# Tuning a nanobody against an archaeal sulfur carrier

The target is the sulfur carrier subunit of molybdopterin synthase from Euryarchaeota, a small protein that supplies sulfur for making the molybdenum cofactor.

Target sequence: MVKVKLFANFREIAGVREVEIDARDVYELLNKLVVEFPKMRELVFEGDRVREYVNIMVNEDLVRGNKDLSPSDVVAIFPPVSGGK

Starting nanobody: QVQLVESGGGLVQAGGSLRLSCAASGRTDSINSMAWFRQAPGKEREFVAAVRGYTMKIYADSVKGRFTISRDNAKNTVFLQMNSLKPEDTAVYYCAAALRRIDALDAEEYDYWGQGTQVTVSS

The two are predicted to dock like this:
């Protein structure tokens, strides 16, 4: 299972800082996450598309678009930081 | 229609380990989520850990890194491996199950409960 770290409003919605998810790629991971925490859906998706403003890191590298995942990977999810005011 | 039986509780010194088991019987093919909750004397029942099918594990922040939830595919059994136990982990531990998709952290959404197993951690 992939470790998923949740920050800011994602952490507040989830009520926990971290979950483990069995997912083959980032998009599958995000879909499973919003099913578990429905209030995240509007933070993560606009329709069927992942919002440009959600930041996703895989092993400390910022990811744009879909990326394959391995069980040893660590995914971090957070909103735009203060620079995106 | 689902029966849950916990086992593996007992007395252990701080820093020790225990492994709890929850055996499910009955209509187990319909179980969506299984979880562990705990209740210490005079406190509200609190979420410990959950597994949704085989695809997601969720841990309370107070137990993350110390406790591991797992599920045996063949036996409809869920385990809670508890390491680095502290006196504040002393509680009755309850297994819970739901047959539908629910908020895994919300005790009121689980339909089936075991009778509990006592865990006592001495200092």
């Amino acid at each position: 299972m992939v470790k998923v770290k949740l920050f800011a409003n994602f952490r507040e919605i989830a009520g926990v800082r971290e979950v483990e998810i069995d997912a083959r790629d980032v998009y599958e991971l995000l879909n499973k996450l919003v099913v578990e925490f429905p209030k995240m859906r509007e933070l993560v998706f606009e329709g069927d598309r992942v919002r440009e403003y959600v930041n996703i890191m895989v092993n400390e590298d910022l990811v744009r678009g879909n990326k394959d995942l391995s069980p040893s990977d660590v995914v971090a999810i957070f909103p735009p930081v203060s620079g995106g005011k | 229609q689902v029966q849950l039986v916990e086992s593996g509780g007992g007395l252990v010194q701080a820093g020790g380990s225990l492994r709890l088991s929850c055996a499910a019987s009955g209509r187990t093919d319909s179980i969506n989520s299984m979880a562990w909750f705990r209740q210490a004397p005079g406190k509200e029942r609190e979420f410990v850990a959950a597994v949704r099918g085989y695809t997601m594990k969720i841990y309370a922040d107070s137990v993350k890194g110390r406790f591991t939830i797992s599920r045996d595919n063949a036996k409809n059994t869920v385990f809670l491996q508890m390491n680095s136990l502290k006196p504040e982990d002393t509680a009755v531990y309850y297994c819970a199950a739901a047959l539908r998709r629910i908020d895994a952290l919300d005790a009121e959404e689980y339909d089936y409960w075991g009778q509990g197993t006592q865990v006592t951690v001495s200092s």

The site centers on the target's strand from Glu18 to Ile21. Around it lie Met1, Ala14 through Arg17, Asp22, a helix bearing Lys32, Val35 and Glu36, and the adjoining Phe37. Numbering is sequential along each chain, with no antibody scheme applied.

The starting nanobody lays CDR2 along that strand, with support from CDR3 and the framework. Each round swaps nanobody residues in the baseline, the best design so far. All the structures and binding effects here are computed, and none has been measured.

## 1. What does Tyr59Thr do at the edge of CDR2?

Tyr59Thr outperforms the starting design in silico and becomes the baseline. The tyrosine only grazes the target's Val16, Glu18 and Glu20, and threonine still brushes Val16 and Glu18. Meanwhile, the nanobody's Arg52 settles against its salt-bridge partner, Glu36. The ring seems to add little, and removing it may let the loop sit more comfortably.

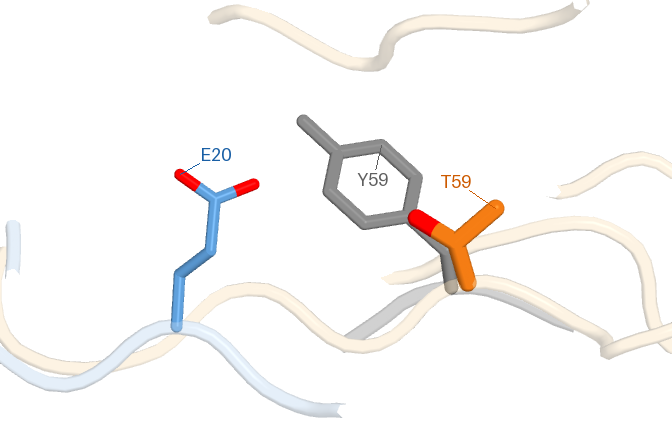
Tyr59Thr near the target's Glu20, with the old side chain in gray, the new one in orange and target residues in blue. The close-ups each come from a single predicted structure, whose polar contacts are dashed; the description keeps to bonds found in a majority of the models.

## 2. How does Met56Ile compare?

Met56Ile scores about level with the baseline and is not kept. Both side chains rest against the target's Ile21 and Glu36, so a flexible hydrophobic residue and a branched one appear to do the same job here.

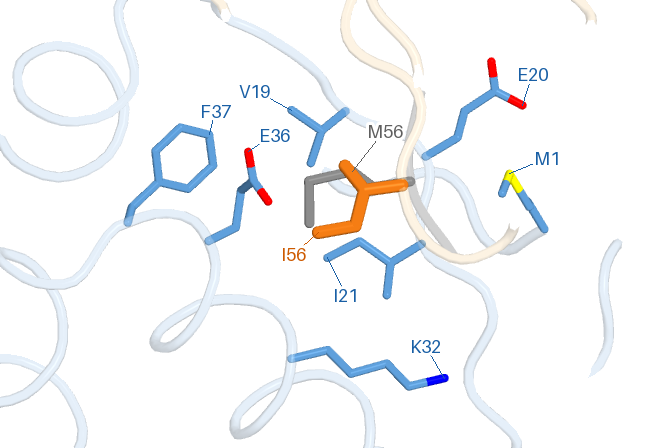
Met56Ile among the target's Val19, Ile21, Glu36 and Phe37.

## 3. What happens with Leu105Tyr in CDR3?

Leu105Tyr scores far below the baseline and is dropped. Leucine lies against the target's Gly15, whereas the tyrosine variant has no reliable docking position. Glycine leaves the target's backbone exposed, and a long, rigid ring may fit that surface poorly.

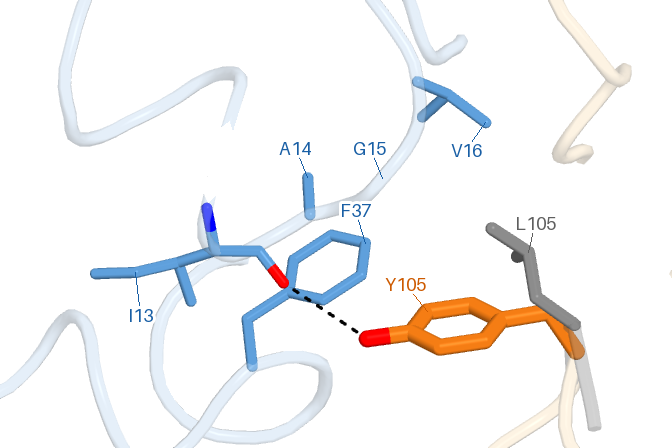
Leu105Tyr beside the target's Ala14, Gly15 and Val16.

## 4. What about Tyr54Phe, Met56Leu, Thr59Ile and Arg101Ser together?

The set underperforms badly in silico, so the baseline stays. Beforehand, Met56 meets the target's Ile21 and Glu36, Arg101 leans on Val35, and Tyr54 and Thr59 make only glancing contact. Afterward, the complex cannot be modelled with confidence, and no single swap can be blamed.

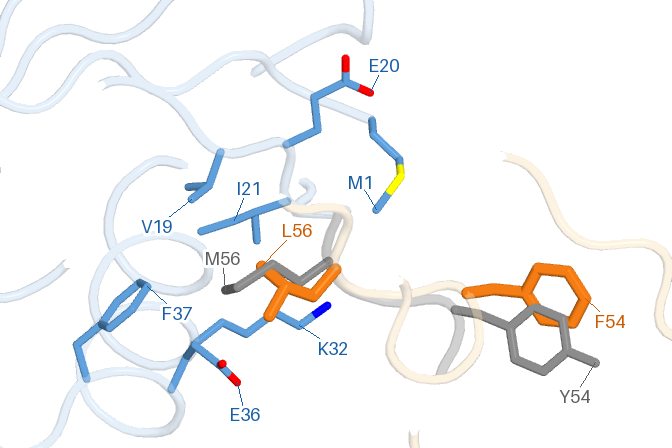
Met56Leu and Tyr54Phe, with target residues including Met1, Ile21 and Glu36.

## 5. How does Lys57Ile play out along the strand?

Lys57Ile is predicted to strengthen binding, and it is carried forward. Isoleucine keeps the backbone hydrogen bond to the target's Glu20 and the contact with Met1, though it lies less closely against Glu20. Branched residues like isoleucine favor an extended backbone, which may steady the strand pairing, and a hydrophobic side chain is a natural neighbor for methionine.

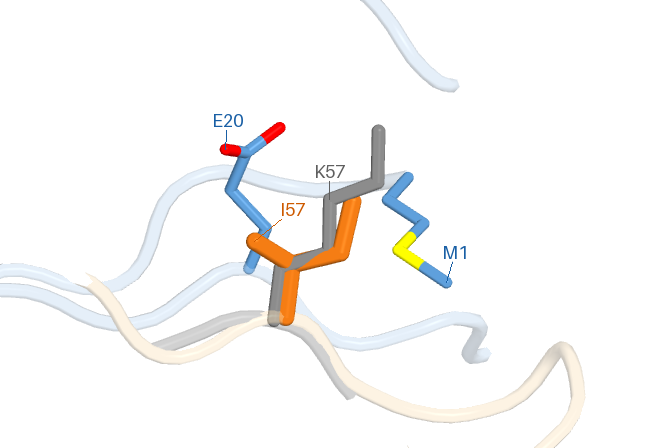
Lys57Ile next to the target's Met1 and Glu20.

## 6. What does Leu105Val change?

With Leu105Val, the design falls far below the baseline, and leucine stays. The contact with the target's Gly15 gives way to an uncertain placement of the whole nanobody. Since the smaller valine and the larger tyrosine both fare poorly, leucine's particular shape probably matters, either for reaching the target or for supporting CDR3.

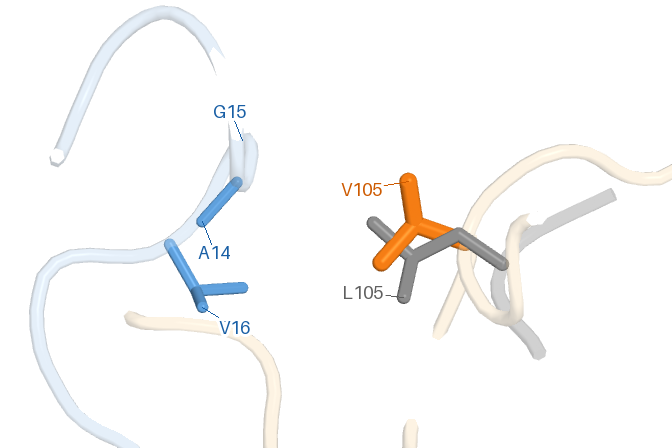
Leu105Val facing the target's Ala14, Gly15 and Val16.

## 7. Where do Arg52His, Thr59Ile, Arg101Gly and Ala104Pro lead?

Together they are predicted to weaken binding sharply, and none is kept. In the baseline, both arginines form salt bridges with the target's Glu36, Arg101 also meets Val35, and Ala104 and Thr59 touch the target lightly. The variant yields no dependable complex. Losing those positive charges is a plausible cause, but glycine and proline could also reshape CDR3.

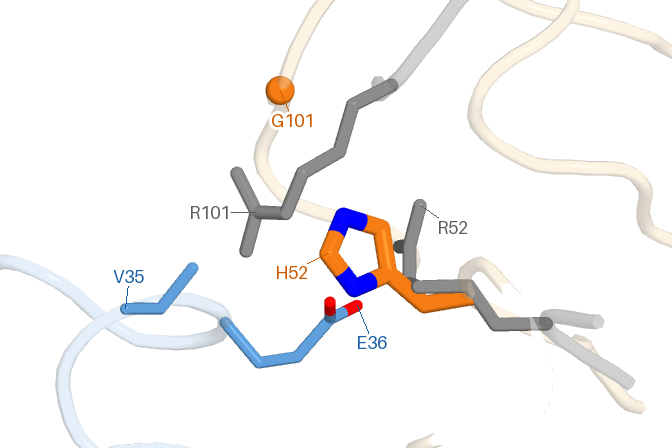
Arg52His and Arg101Gly near the target's Val35 and Glu36.

## 8. How does the site respond to Met56Trp?

Met56Trp underperforms the baseline by a wide margin in silico and is set aside. Methionine fits against the target's Ile21 and Glu36, but with tryptophan no convincing arrangement emerges. Given that isoleucine is tolerated, the space between strand and helix is probably too tight for a double ring.

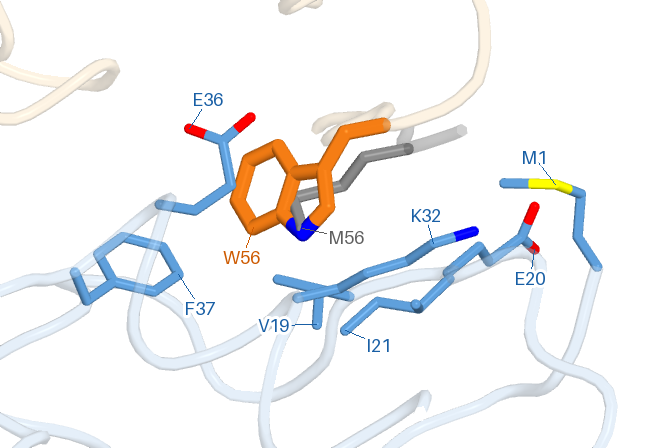
Met56Trp amid the target's Val19, Ile21, Lys32 and Glu36.

## 9. What comes of Gly53Asp, Tyr54Lys, Met56Ile and Ala104Leu?

This combination scores far above the baseline and replaces it. Ile56 keeps methionine's contacts with the target's Ile21 and Glu36 and adds Val19. Nearby, Ile57 closes on Glu20 and Ile58 reaches Phe37, while Leu105 leaves Gly15.

The other swaps show little directly. Position 53 has no lasting target contact either way, position 54 goes from skimming Met1 and Asp22 to skimming Asp22 and Lys32, and position 104 still just brushes Glu36. Snugger CDR2 packing may explain the gain, but Met56Ile alone was neutral, so the credit belongs to the group.

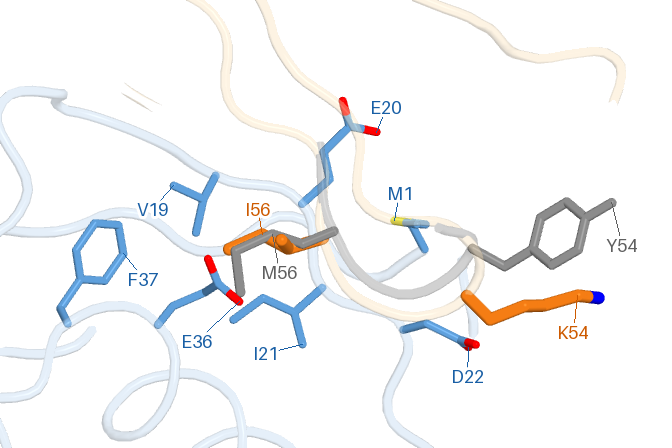
Met56Ile and Tyr54Lys, with target residues including Val19, Ile21, Asp22 and Glu36.

## 10. How do Arg52Tyr, Thr55Trp, Ile56Trp and Leu104Tyr fare?

These aromatic swaps score far below the baseline and are discarded. The original residues supply a salt bridge to the target's Glu36, a backbone hydrogen bond to Asp22 and packing against Val19 and Ile21. The variant cannot be placed reliably. Crowding is a likely reason, as tryptophan at 56 was already very costly alone.

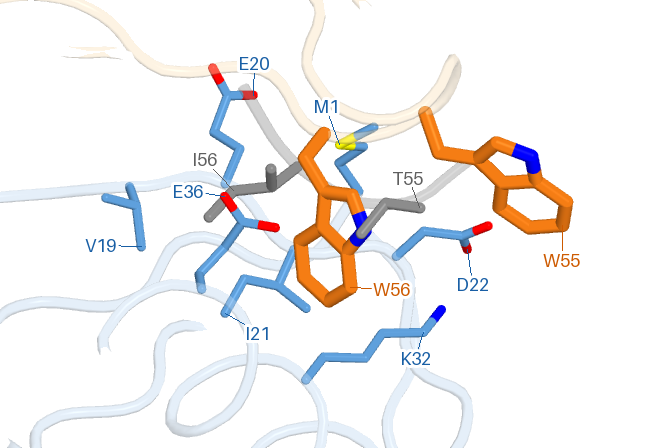
Ile56Trp and Thr55Trp, laid onto the earlier design's pose, near the target's Val19, Ile21, Asp22 and Lys32.

## 11. What follows from Arg52Lys with Lys54Tyr?

Predicted binding weakens greatly with this pair, so the baseline holds. Lys52 keeps the salt bridge to the target's Glu36, Tyr54 skims Met1 and Asp22, and Leu105 regains Gly15. However, Ile56 loses Val19 and Ile21, and Arg101 loses Val35. Keeping the salt bridge appears insufficient when the hydrophobic packing loosens, though either swap could be responsible.

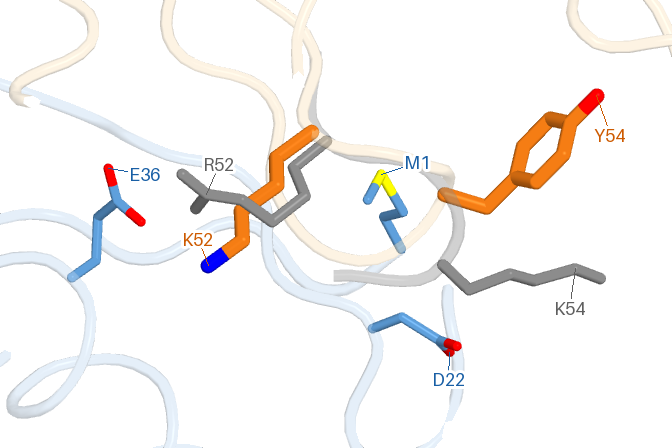
Lys54Tyr and Arg52Lys with the target's Met1, Asp22 and Glu36.

## 12. What do Arg101His and Tyr110Trp do to CDR3?

In silico, the pair outperforms the baseline and takes its place. Histidine keeps arginine's contact with the target's Val35 and the hydrogen bond to that residue's backbone, but gives up the salt bridge to Glu36. Position 110 stays clear of the target before and after. The contacts don't explain the gain, although they suggest that this salt bridge is dispensable.

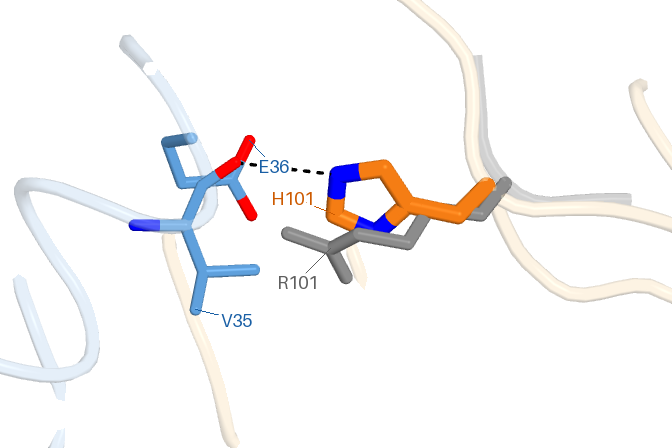
Arg101His beside the target's Val35 and Glu36.

## 13. What is the effect of Thr55Asn, Ile57Thr, Thr59Phe and His101Phe?

The variant lands far below the baseline and is not adopted. Thr55 and Ile57 pair with the backbone of the target's Asp22 and Glu20, Thr59 grazes Val16, and His101 bonds to Val35. After the swaps, the binding geometry is unresolved. Phenylalanine's side chain cannot donate a hydrogen bond as histidine's can, but that is only one candidate cause.

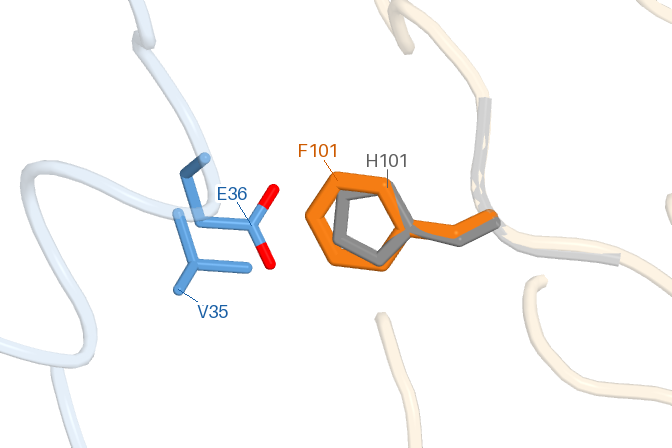
His101Phe, laid onto the earlier design's pose, by the target's Val35 and Glu36.

## 14. What does Ile57Phe do beside the target's Met1?

Ile57Phe is predicted to weaken binding substantially, so isoleucine remains. Phenylalanine retains the contact with the target's Met1 and the backbone bond to Glu20, but no longer nestles against Glu20. The neighboring Ile56 also loses Val19. Hydrophobicity alone seems insufficient here, and the ring may nudge CDR2 out of its close fit.

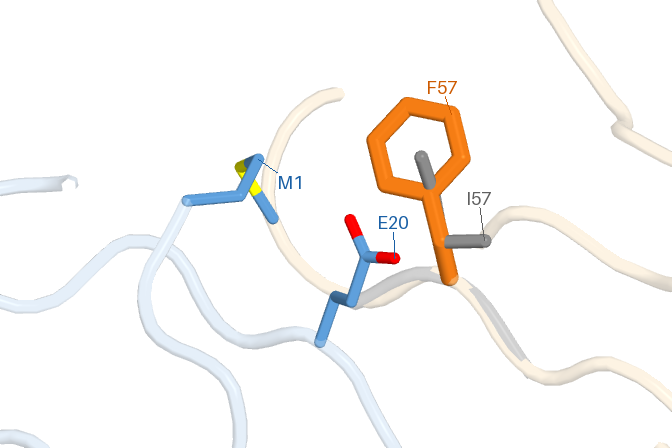
Ile57Phe alongside the target's Met1 and Glu20.

## 15. How do Ile56Glu and His101Leu turn out?

The two swaps underperform heavily in silico and are left behind. Ile56 sits against the target's Val19, Ile21 and Glu36, and His101 holds Val35, but the variant has no trustworthy pose. Glutamate would bring a negative charge into a largely hydrophobic spot beside Glu36, while leucine offers no side-chain hydrogen bond. Either could hurt.

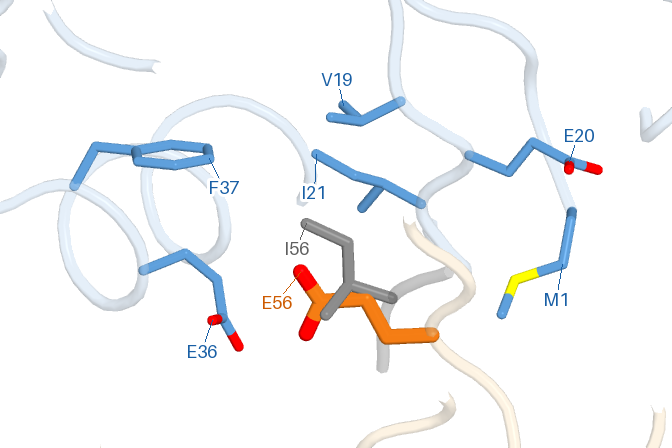
Ile56Glu, laid onto the earlier design's pose, among the target's Val19, Ile21, Glu36 and Phe37.

## 16. What happens with Thr55His?

Thr55His scores below the baseline, so threonine stays. Histidine preserves the backbone bond to the target's Asp22 and adds a hydrogen bond to Lys32. Ile58 gains contact with Glu36, but Ile56 loses Val19. The new contacts may not repay that loss of hydrophobic packing.

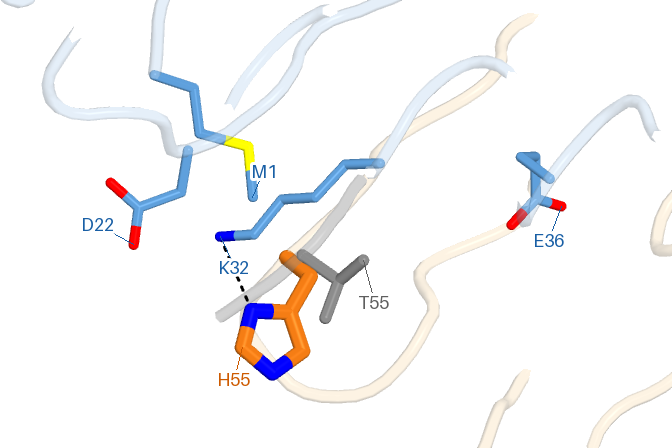
Thr55His near the target's Asp22, Lys32 and Glu36.

## What does this target want from a binder?

The best design comes from round 12. It carries Gly53Asp, Tyr54Lys, Met56Ile, Lys57Ile, Tyr59Thr, Arg101His, Ala104Leu and Tyr110Trp, and scores far above the start with a confidently predicted interface.

Final nanobody: QVQLVESGGGLVQAGGSLRLSCAASGRTDSINSMAWFRQAPGKEREFVAAVRDKTIIITADSVKGRFTISRDNAKNTVFLQMNSLKPEDTAVYYCAAALRHIDLLDAEEWDYWGQGTQVTVSS

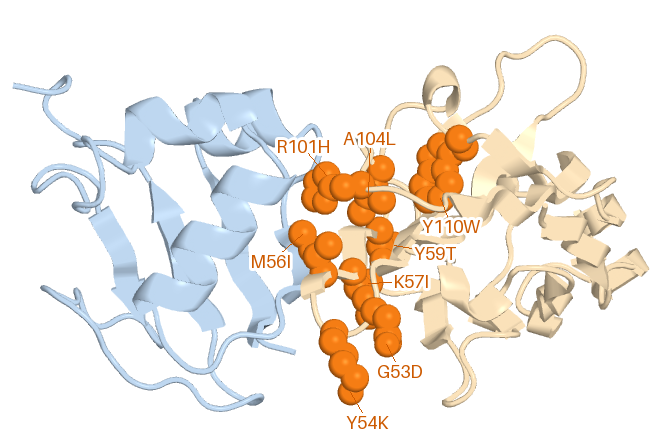
The whole final complex, with the target in pale blue, the nanobody in pale orange and the side chains that differ from the start as orange spheres.

The predictions favor a CDR2 that pairs closely with the target's strand, with Thr55 and Ile57 bonded to the backbone of Asp22 and Glu20. They also favor compact hydrophobic side chains along it: Ile56 against the target's Val19 and Ile21, Ile57 against Met1, and Ile58 against Val16, Val19 and Phe37. The contact between Ile56 and Val19 is worth watching, since it appears with the large gain in round 9 and vanishes in several poorer variants. At position 59, a small threonine is preferred to tyrosine.

Polar contacts surround this core in the model. The nanobody's Arg52 forms a salt bridge with Glu36, and Lys54 makes a backbone hydrogen bond with Lys32. In the framework, Asp61 pairs with the target's Arg17, and Lys64 with Glu18 and Glu20, though neither nanobody residue was varied. In CDR3, the predictions favor leucine at 105, near the target's Gly15, and a hydrogen-bond donor such as histidine at 101, against Val35.

They argue most clearly against tryptophan at 56, phenylalanine at 57, and tyrosine or valine at 105, and less strongly against histidine at 55. Swaps tried only in groups remain unresolved individually. Overall, the predictions favor preserving CDR2's close fit over adding bulk or an extra polar contact.